# Redesigning a minibinder against a bacterial phosphoribosyltransferase family protein

The target is a phosphoribosyltransferase family protein from Alphaproteobacteria.

Target sequence: ALESLYAIPCKTLHAAPLLADWIRAEVEAPLIIGPDVESEQWVAAVAARVGAPHVVLSKQRLGDREVRIGLPDLAAHRGRRTVLIDDIASSGRTLVAAAEALGLQGFAPPVCVVVHAVFGDDALARLQAVAQQIVSTDSIPHPTNAIWLAPLIAGRRP

Starting binder sequence: DKEKFFVYIDDDDNIYLELPDSPYALKIKRDEDGGPVYYLADPDRTVVERSKDDKPLSPEFAELLAKFREKGFLTDSSN

This is the structural model for those sequences.
């Protein structure tokens, strides 16, 4: 269990260049957004490699299935394409709440980029309803896979 | 200052917009055309007014929408 916890952060850090390279190639003028404060270091690493600004949202747990997302002032980023990144997309509710909140502030539907496509039965459908695009690495086989780990794990880097 | 607003999603997937400085919330649903329909909800998240009939909004409802607009929360560019 302890090794699994460390492995997740280490694998997430290794994935950051892959996510960044995909975002830089596929998303014009992105704003990199993490769903919570605990992810800020990882989000910042992705954003730095993309050459884009980043923000993180706040999350308040109000119950088992209830979620409350707080958004900061995003006026300086108006016009950018929002990119929600996450390492494990198991519940989907946080990403859905974030996507809804961004839409209500006038941003176009976000691009969602996750490392591990651990979507529950209905989480993918919910997110598809509010996101422009959902992509994941191939760490877990899934219809959203678009970022391939094996060639980059073998040491091929630009 | 910090957060401009909050989005709350309940167990039934109802969406509420909340402001730090208002006791009311906006409940949001989408109609058959995909457009947003707003409801005024009290602090217990009970709906007290609906907007889907194009009639004039109550002062409380209009004030809440104005607070969202003043803080940069817009429902669309046309309004």
């Amino acid at each position: 269990a302890l090794e699994s916890l460390y492995a997740i952060p280490c694998k997430t850090l290794h994935a950051a260049p892959l996510l960044a390279d995909w975002i830089r190639a596929e998303v014009e003028a992105p704003l990199i957004i993490g769903p919570d404060v605990e992810s800020e270091q990882w989000v910042a690493a992705v954003a730095a490699r993309v050459g884009a600004p980043h923000v993180v949202l706040s999350k308040q747990r109000l119950g088992d299935r209830e979620v409350r997302i707080g958004l900061p002032d995003l006026a300086a980023h108006r016009g950018r394409r929002t990119v929600l990144i996450d390492d494990i997309a198991s519940s989907g509710r946080t990403l859905v709440a974030a996507a809804e909140a961004l839409g209500l502030q006038g941003f176009a539907p976000p691009v969602c980029v996750v490392v591990h496509a651990v979507f529950g039965d209905d989480a993918l459908a919910r997110l598809q309803a509010v996101a422009q695009q959902i992509v994941s690495t191939d760490s877990i086989p899934h219809p959203t896979n678009a970022i391939w780990l094996a060639p980059l794990i073998a040491g091929r880097r630009p | 200052d910090k957060e401009k607003f909050f989005v709350y999603i309940d167990d039934d997937d109802n969406i509420y917009l909340e402001l730090p400085d208002s006791p009311y919330a906006l409940k949001i649903k989408r109609d058959e055309d995909g457009g947003p329909v707003y409801y005024l909800a009290d602090p217990d998240r009970t709906v007290v007014e609906r907007s889907k009939d194009d009639k004039p909004l109550s002062p409380e409802f209009a004030e809440l929408l104005a607070k969202f607009r003043e803080k940069g929360f817009l429902t669309d560019s046309s309004n």

All structures here were computed rather than measured, so read every effect on binding as a prediction.

1. Glu18→Gln made the binder much less sticky toward the target in the model. Glu18, on the binder's second strand, had formed a salt bridge with the target's Arg68, and without it no reliable bound arrangement emerged. Glutamine is nearly the same size as glutamate but neutral, which suggests that the charge was what mattered. The starting design remained the running best.

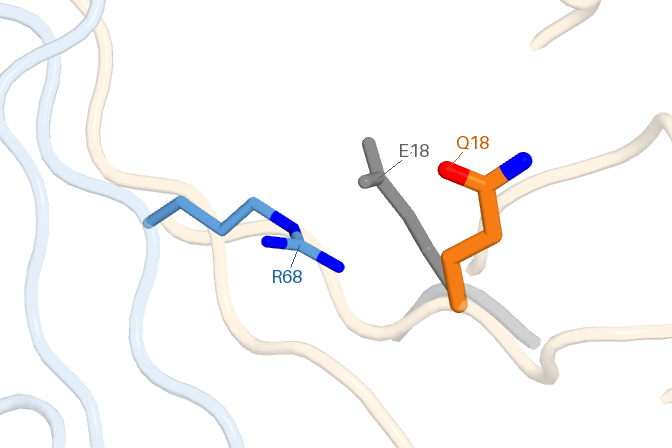
Glu18→Gln beside the target's Arg68, with the old side chain in gray, the new one in orange and target residues in blue. Here and below, any dashes link polar atoms that lie close in one sampled model; some don't hold up in repeat predictions, and the text doesn't count them.

2. With Lys2→Pro, affinity was expected to stay about where it was. Lys2, in the binder's opening loop, had only grazed the target's Leu71, Pro72 and Asp73. Proline made no lasting contact, and the binder's Glu3 slipped off the target's Gly70. This lysine seemed to contribute little, and the replacement was not kept.

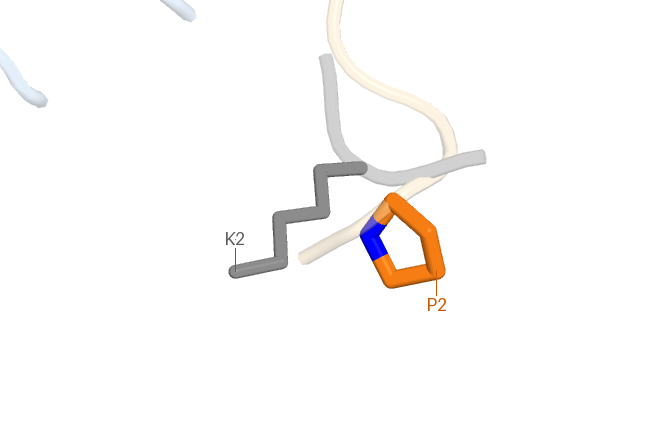
Lys2→Pro, with no target residue near enough to be drawn.

3. Following Lys4→Leu and Asp13→Glu, predicted affinity was roughly maintained. On the binder's first strand, leucine kept the backbone hydrogen bond to the target's Leu71 and the contacts with Pro72 and Asp73. On the second strand, the longer Glu13 kept the salt bridges to the target's Arg93 and Arg126 and reached Arg65 too, but it also came near the target's Asp122. Repulsion there may have offset the added attraction. Neither replacement was kept.

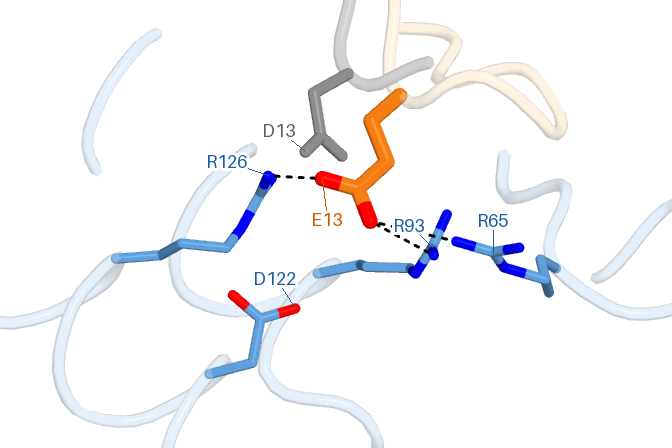
Asp13→Glu among the target's Arg65, Arg93, Asp122 and Arg126.

4. After Phe5→Tyr and Ile28→Val, the modelled binder held the target more tightly than the running best did. Tyr5, on the first strand, preserved phenylalanine's backbone bond to the target's Leu71 and its packing against Leu71 and Gln105, and added a hydrogen bond to Gln105. On the third strand, Val28 touched the target's Leu104 as isoleucine had. Tyrosine's hydroxyl is a plausible source of the gain, though the replacements were not tested separately. This variant became the running best.

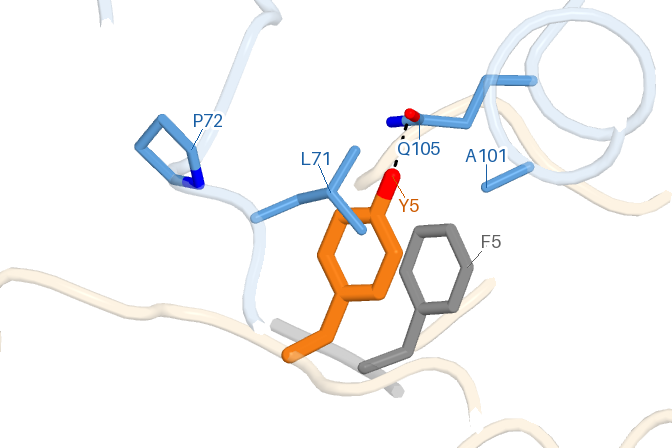
Phe5→Tyr with the target's Leu71, Pro72, Ala101 and Gln105.

5. The predicted effect of combining Asp10→Glu, Glu18→Leu, Arg45→Ser and Phe73→Leu was strongly detrimental. No dependable complex formed in the model. The binder's Asp10 had made only light contact, its Arg45 had sat near the like-charged target Arg68, and its Phe73 had rested on the target's Leu104 and Gln105. Losing Glu18's salt bridge to Arg68 could explain the result, as in the first variant, but the other replacements may have contributed.

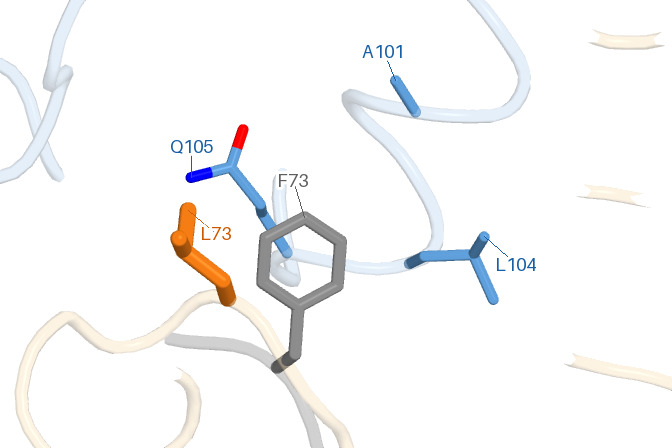
Phe73→Leu near the target's Ala101, Leu104 and Gln105, with the variant overlaid on the earlier pose.

6. Val7→Gly with Phe73→Tyr left the binder far less sticky in the prediction, with no convincing docked structure. Val7, midway along the first strand, had paired its backbone with the target's Ile69 and nestled against Leu71 and Ala101. Glycine has no side chain to pack and tends to destabilize strands, which may have undermined that pairing. The hydroxyl added at binder position 73, beside the target's Leu104 and Gln105, could also have played a part.

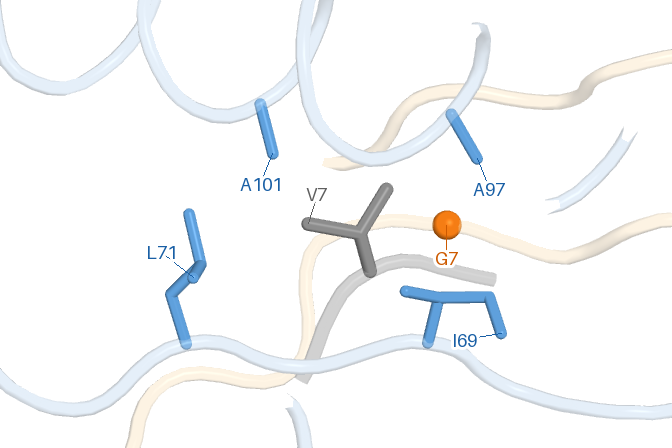
Val7→Gly with the target's Ile69, Leu71, Ala97 and Ala101.

7. With Gly72→Ala, affinity was expected to fall sharply. This binder loop residue had just brushed the target's Leu104, Gln105 and Gly106. Alanine settled against Gln105, while the binder's neighboring Phe73 left Leu104 and picked up the target's Arg78. Glycine allows backbone angles that other residues find costly, so the loop may have needed it to keep its shape. The added contacts did not rescue the variant.

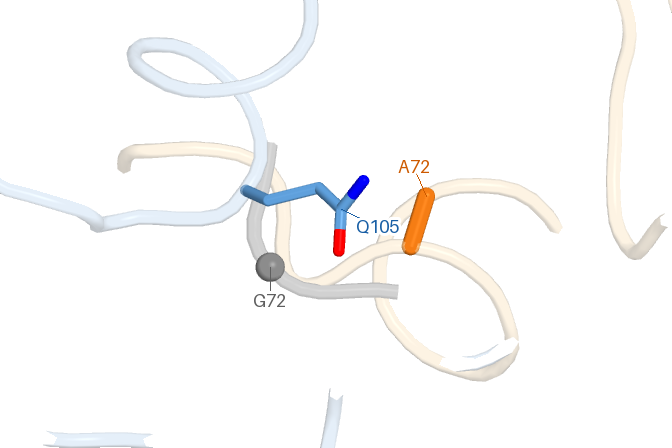
Gly72→Ala beside the target's Gln105, with the old binder overlaid on the new pose.

8. Following Phe6→Tyr and Tyr38→Val, computed affinity decreased relative to the running best. Phe6, on the first strand, had lain across the target's Arg68, Ile69 and Gly70, and tyrosine lost the Ile69 contact. On the fourth strand, valine gave up Tyr38's faint touch on the target's Leu104. The binder's Asp11 and Asp13 also lost their hold on the target's Arg65, and its Ile9 stopped packing against Val67. The binder seemed less well seated, though either replacement could have been responsible.

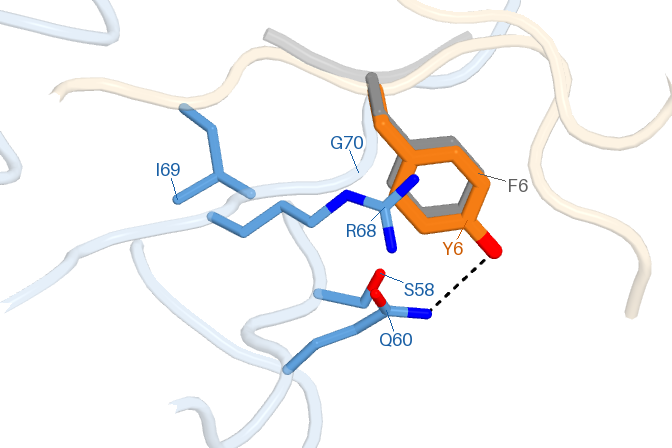
Phe6→Tyr with the target's Ser58, Gln60, Arg68, Ile69 and Gly70.

9. After Tyr5→Val, the binder was predicted to hold on more loosely than the running best. Valine kept the backbone bond to the target's Leu71, but lost both the packing against Leu71 and Gln105 and the hydrogen bond to Gln105. Valine generally suits a strand, so the likely problem was that it was too short to reach the target's helix and had no polar tip to offer.

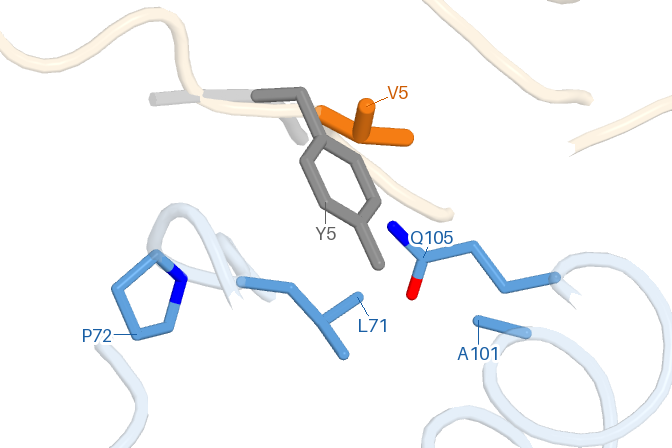
Tyr5→Val with the target's Leu71, Pro72, Ala101 and Gln105.

10. Tyr38→Gln together with Arg45→Asp had a severely detrimental effect on predicted affinity, and the model could not place the binder with confidence. The binder's Tyr38 had scarcely reached the target's Leu104, and an acid in the loop at position 45 might have been expected to relieve repulsion with the target's Arg68. The earlier contacts therefore did not explain the loss.

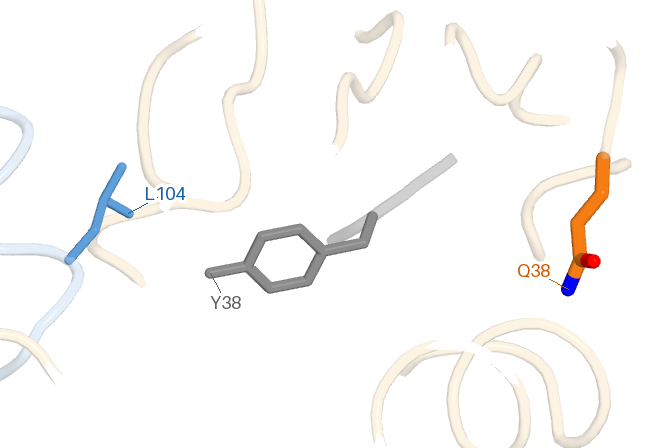
Tyr38→Gln near the target's Leu104, with the variant overlaid on the earlier pose.

11. Asp11→Glu with Tyr38→Gln rendered the modelled binder much less sticky, again without a trustworthy pose. Asp11, in the loop after the first strand, had made a backbone hydrogen bond to the target's Arg65 while sitting near the like-charged Glu66, and glutamate kept that charge. Every variant that removed the binder's Tyr38 fared worse, hinting that its ring supported the binder's own fold, although it was never replaced alone.

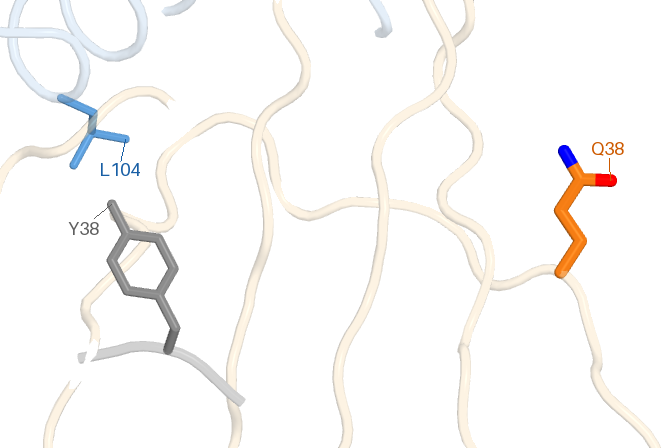
Tyr38→Gln and the target's Leu104, with this variant superimposed on the earlier pose.

12. With Phe6→Ile and Glu18→Phe, affinity was expected to drop steeply. No reliable complex emerged. Both binder residues had engaged the target's Arg68, Phe6 by packing and Glu18 by charge, so the pair removed a flat ring and a salt bridge from the same spot. The result fit the earlier losses at position 18, but left isoleucine's own effect unknown.

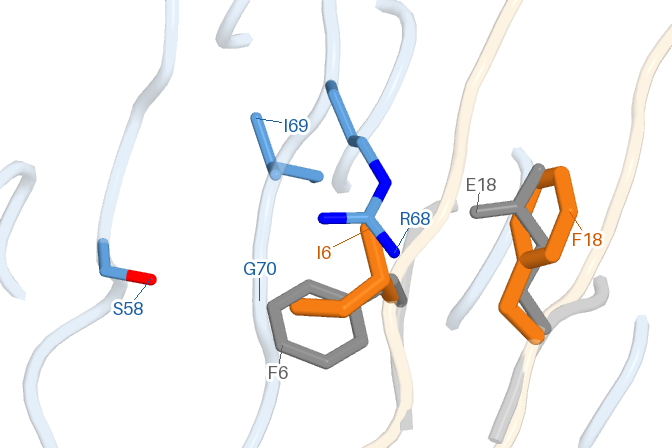
Phe6→Ile and Glu18→Phe near the target's Ser58, Arg68, Ile69 and Gly70, with the variant overlaid on the earlier pose.

13. Following Val7→Ala, predicted affinity increased over the running best. Alanine kept the backbone bond to the target's Ile69 and packed against that residue in place of Leu71 and Ala101. The binder's Ile9 gained contact with the target's Arg93 and Val96, and its Thr75 formed a backbone bond with Leu104, while its Tyr5 and Phe73 lost some packing. A methyl group may have let the strand settle more snugly than valine did, without glycine's floppiness. This variant became the running best.

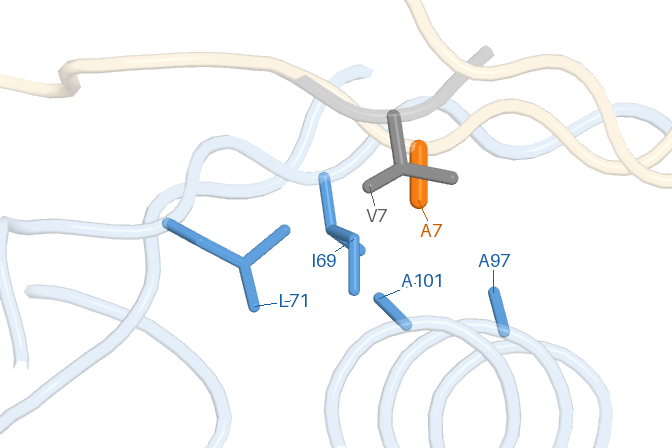
Val7→Ala with the target's Ile69, Leu71, Ala97 and Ala101.

14. After Tyr5→His, Ala7→Trp, Val28→Met and Thr75→Val, the binder was predicted to hold on far more loosely, and no credible bound structure was found. Tryptophan probably crowded the space by the target's Ile69 where alanine had fit. However, the other replacements also altered binder residues touching the target's Leu71, Leu104 and Gln105, so the blame could not be assigned.

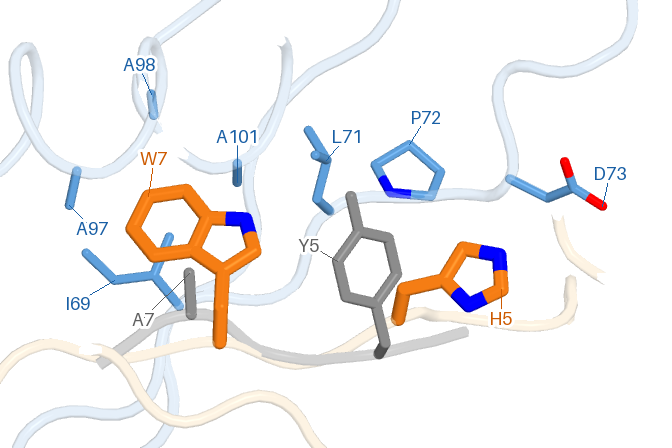
Ala7→Trp and Tyr5→His with target residues including Ile69, Leu71, Ala97 and Ala101.

15. The computed effect of Lys2→Arg, Phe6→Tyr, Tyr8→Phe and Ile9→Leu together was detrimental. Arg2 found no steady partner, and Tyr6 kept phenylalanine's contacts. Further along the first strand, Phe8 still touched the target's Arg68 but lost tyrosine's hydrogen bond to Glu66 and its packing on Leu62 and Glu66. Leu9 lost the backbone pairing with the target's Val67, bonding to Arg93 instead. This end of the strand appeared to have loosened, which a new salt bridge from the binder's Arg45 to the target's Glu66 did not make up for.

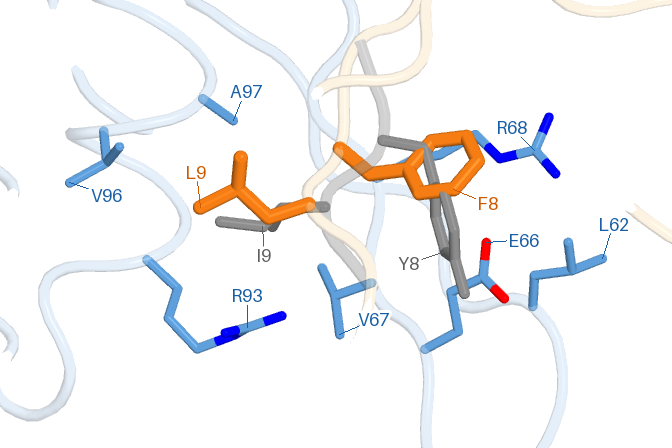
Ile9→Leu and Tyr8→Phe with target residues including Leu62, Glu66, Val67, Arg68 and Arg93.

16. Leu17→Val made the binder far less sticky in the model. This second-strand residue touched the target's Leu104 both before and after. Elsewhere, the binder's Ala7 and Ile9 lost packing on the target's Ile69 and Val96, while its Tyr5 and Phe73 regained packing on Gln105. The shorter side chain may have shifted how the sheet sat against the target, though these contacts only partly explained so large a drop.

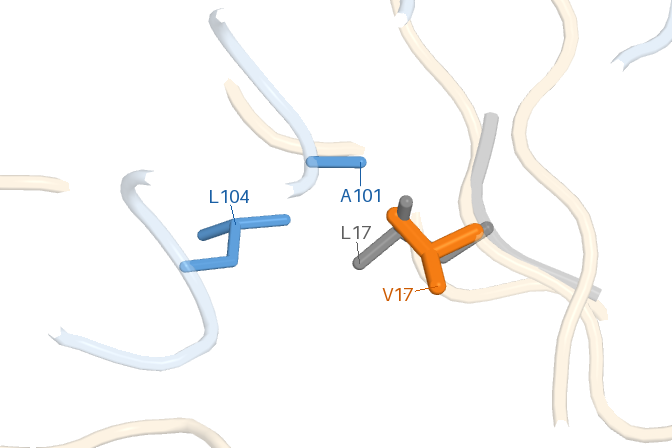
Leu17→Val with the target's Ala101 and Leu104.

17. With Lys4→Asn, Ile9→Leu, Phe73→Val and Leu74→Ile, affinity was expected to rise. Asn4 kept lysine's contacts. Leu9 this time retained the backbone bond to the target's Val67 and packed against Val67, Arg93 and Val96, though no longer Ala97, so leucine need not break the pairing. In the binder's late loop, Val73 made a backbone hydrogen bond with the target's Gln105, which phenylalanine had only grazed, while Ile74 eased away from Leu104. The new bond may have helped, but no replacement could be credited alone. This variant became the running best.

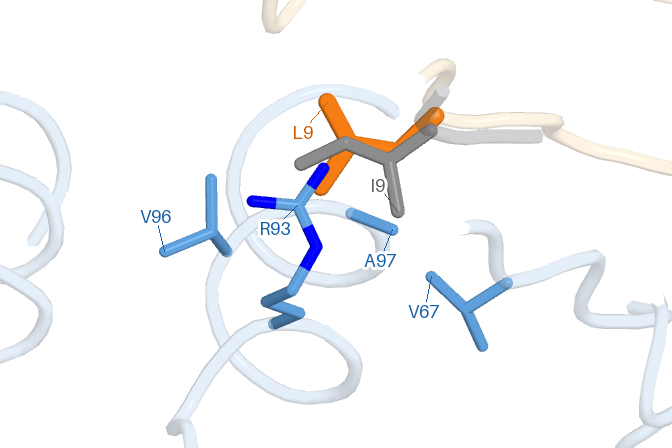
Ile9→Leu with the target's Val67, Arg93, Val96 and Ala97.

That last variant was the best overall, with a confidently modelled interface and predicted binding far better than the start. It carried Lys4→Asn, Phe5→Tyr, Val7→Ala, Ile9→Leu, Ile28→Val, Phe73→Val and Leu74→Ile.

Final binder sequence: DKENYFAYLDDDDNIYLELPDSPYALKVKRDEDGGPVYYLADPDRTVVERSKDDKPLSPEFAELLAKFREKGVITDSSN

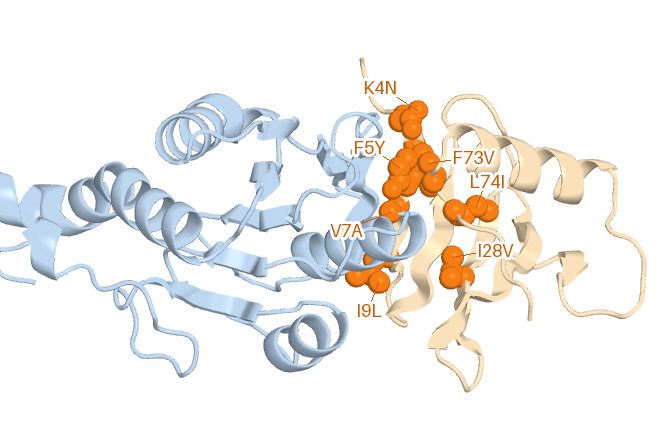
The whole final complex, with the target in pale blue, the binder in pale orange and side chains that differ from the start as orange spheres.

The predictions favor a binder whose first strand pairs backbone to backbone with the target's Val67, Ile69 and Leu71. Along that strand, they favor tyrosine at binder position 5 to reach the target's Gln105, alanine at 7, and a branched hydrophobic residue at 9 against the target's Val96. On the strand's other face, the best design kept Phe6 over the target's Arg68 and Tyr8 bonded to Glu66, though neither was replaced alone.

Around the strand, the models favor Glu18 opposite the target's Arg68, an acid at binder position 13 facing Arg93 and Arg126, and Leu17 with Val28 against the target's Leu104. Binder positions 2 and 4 appeared tolerant. The clearest things to avoid are neutralizing Glu18, shortening Tyr5 or Leu17 to valine, and replacing Gly72 with alanine. On weaker evidence from combined replacements, the predictions also argue against glycine or tryptophan at position 7 and against removing Tyr38.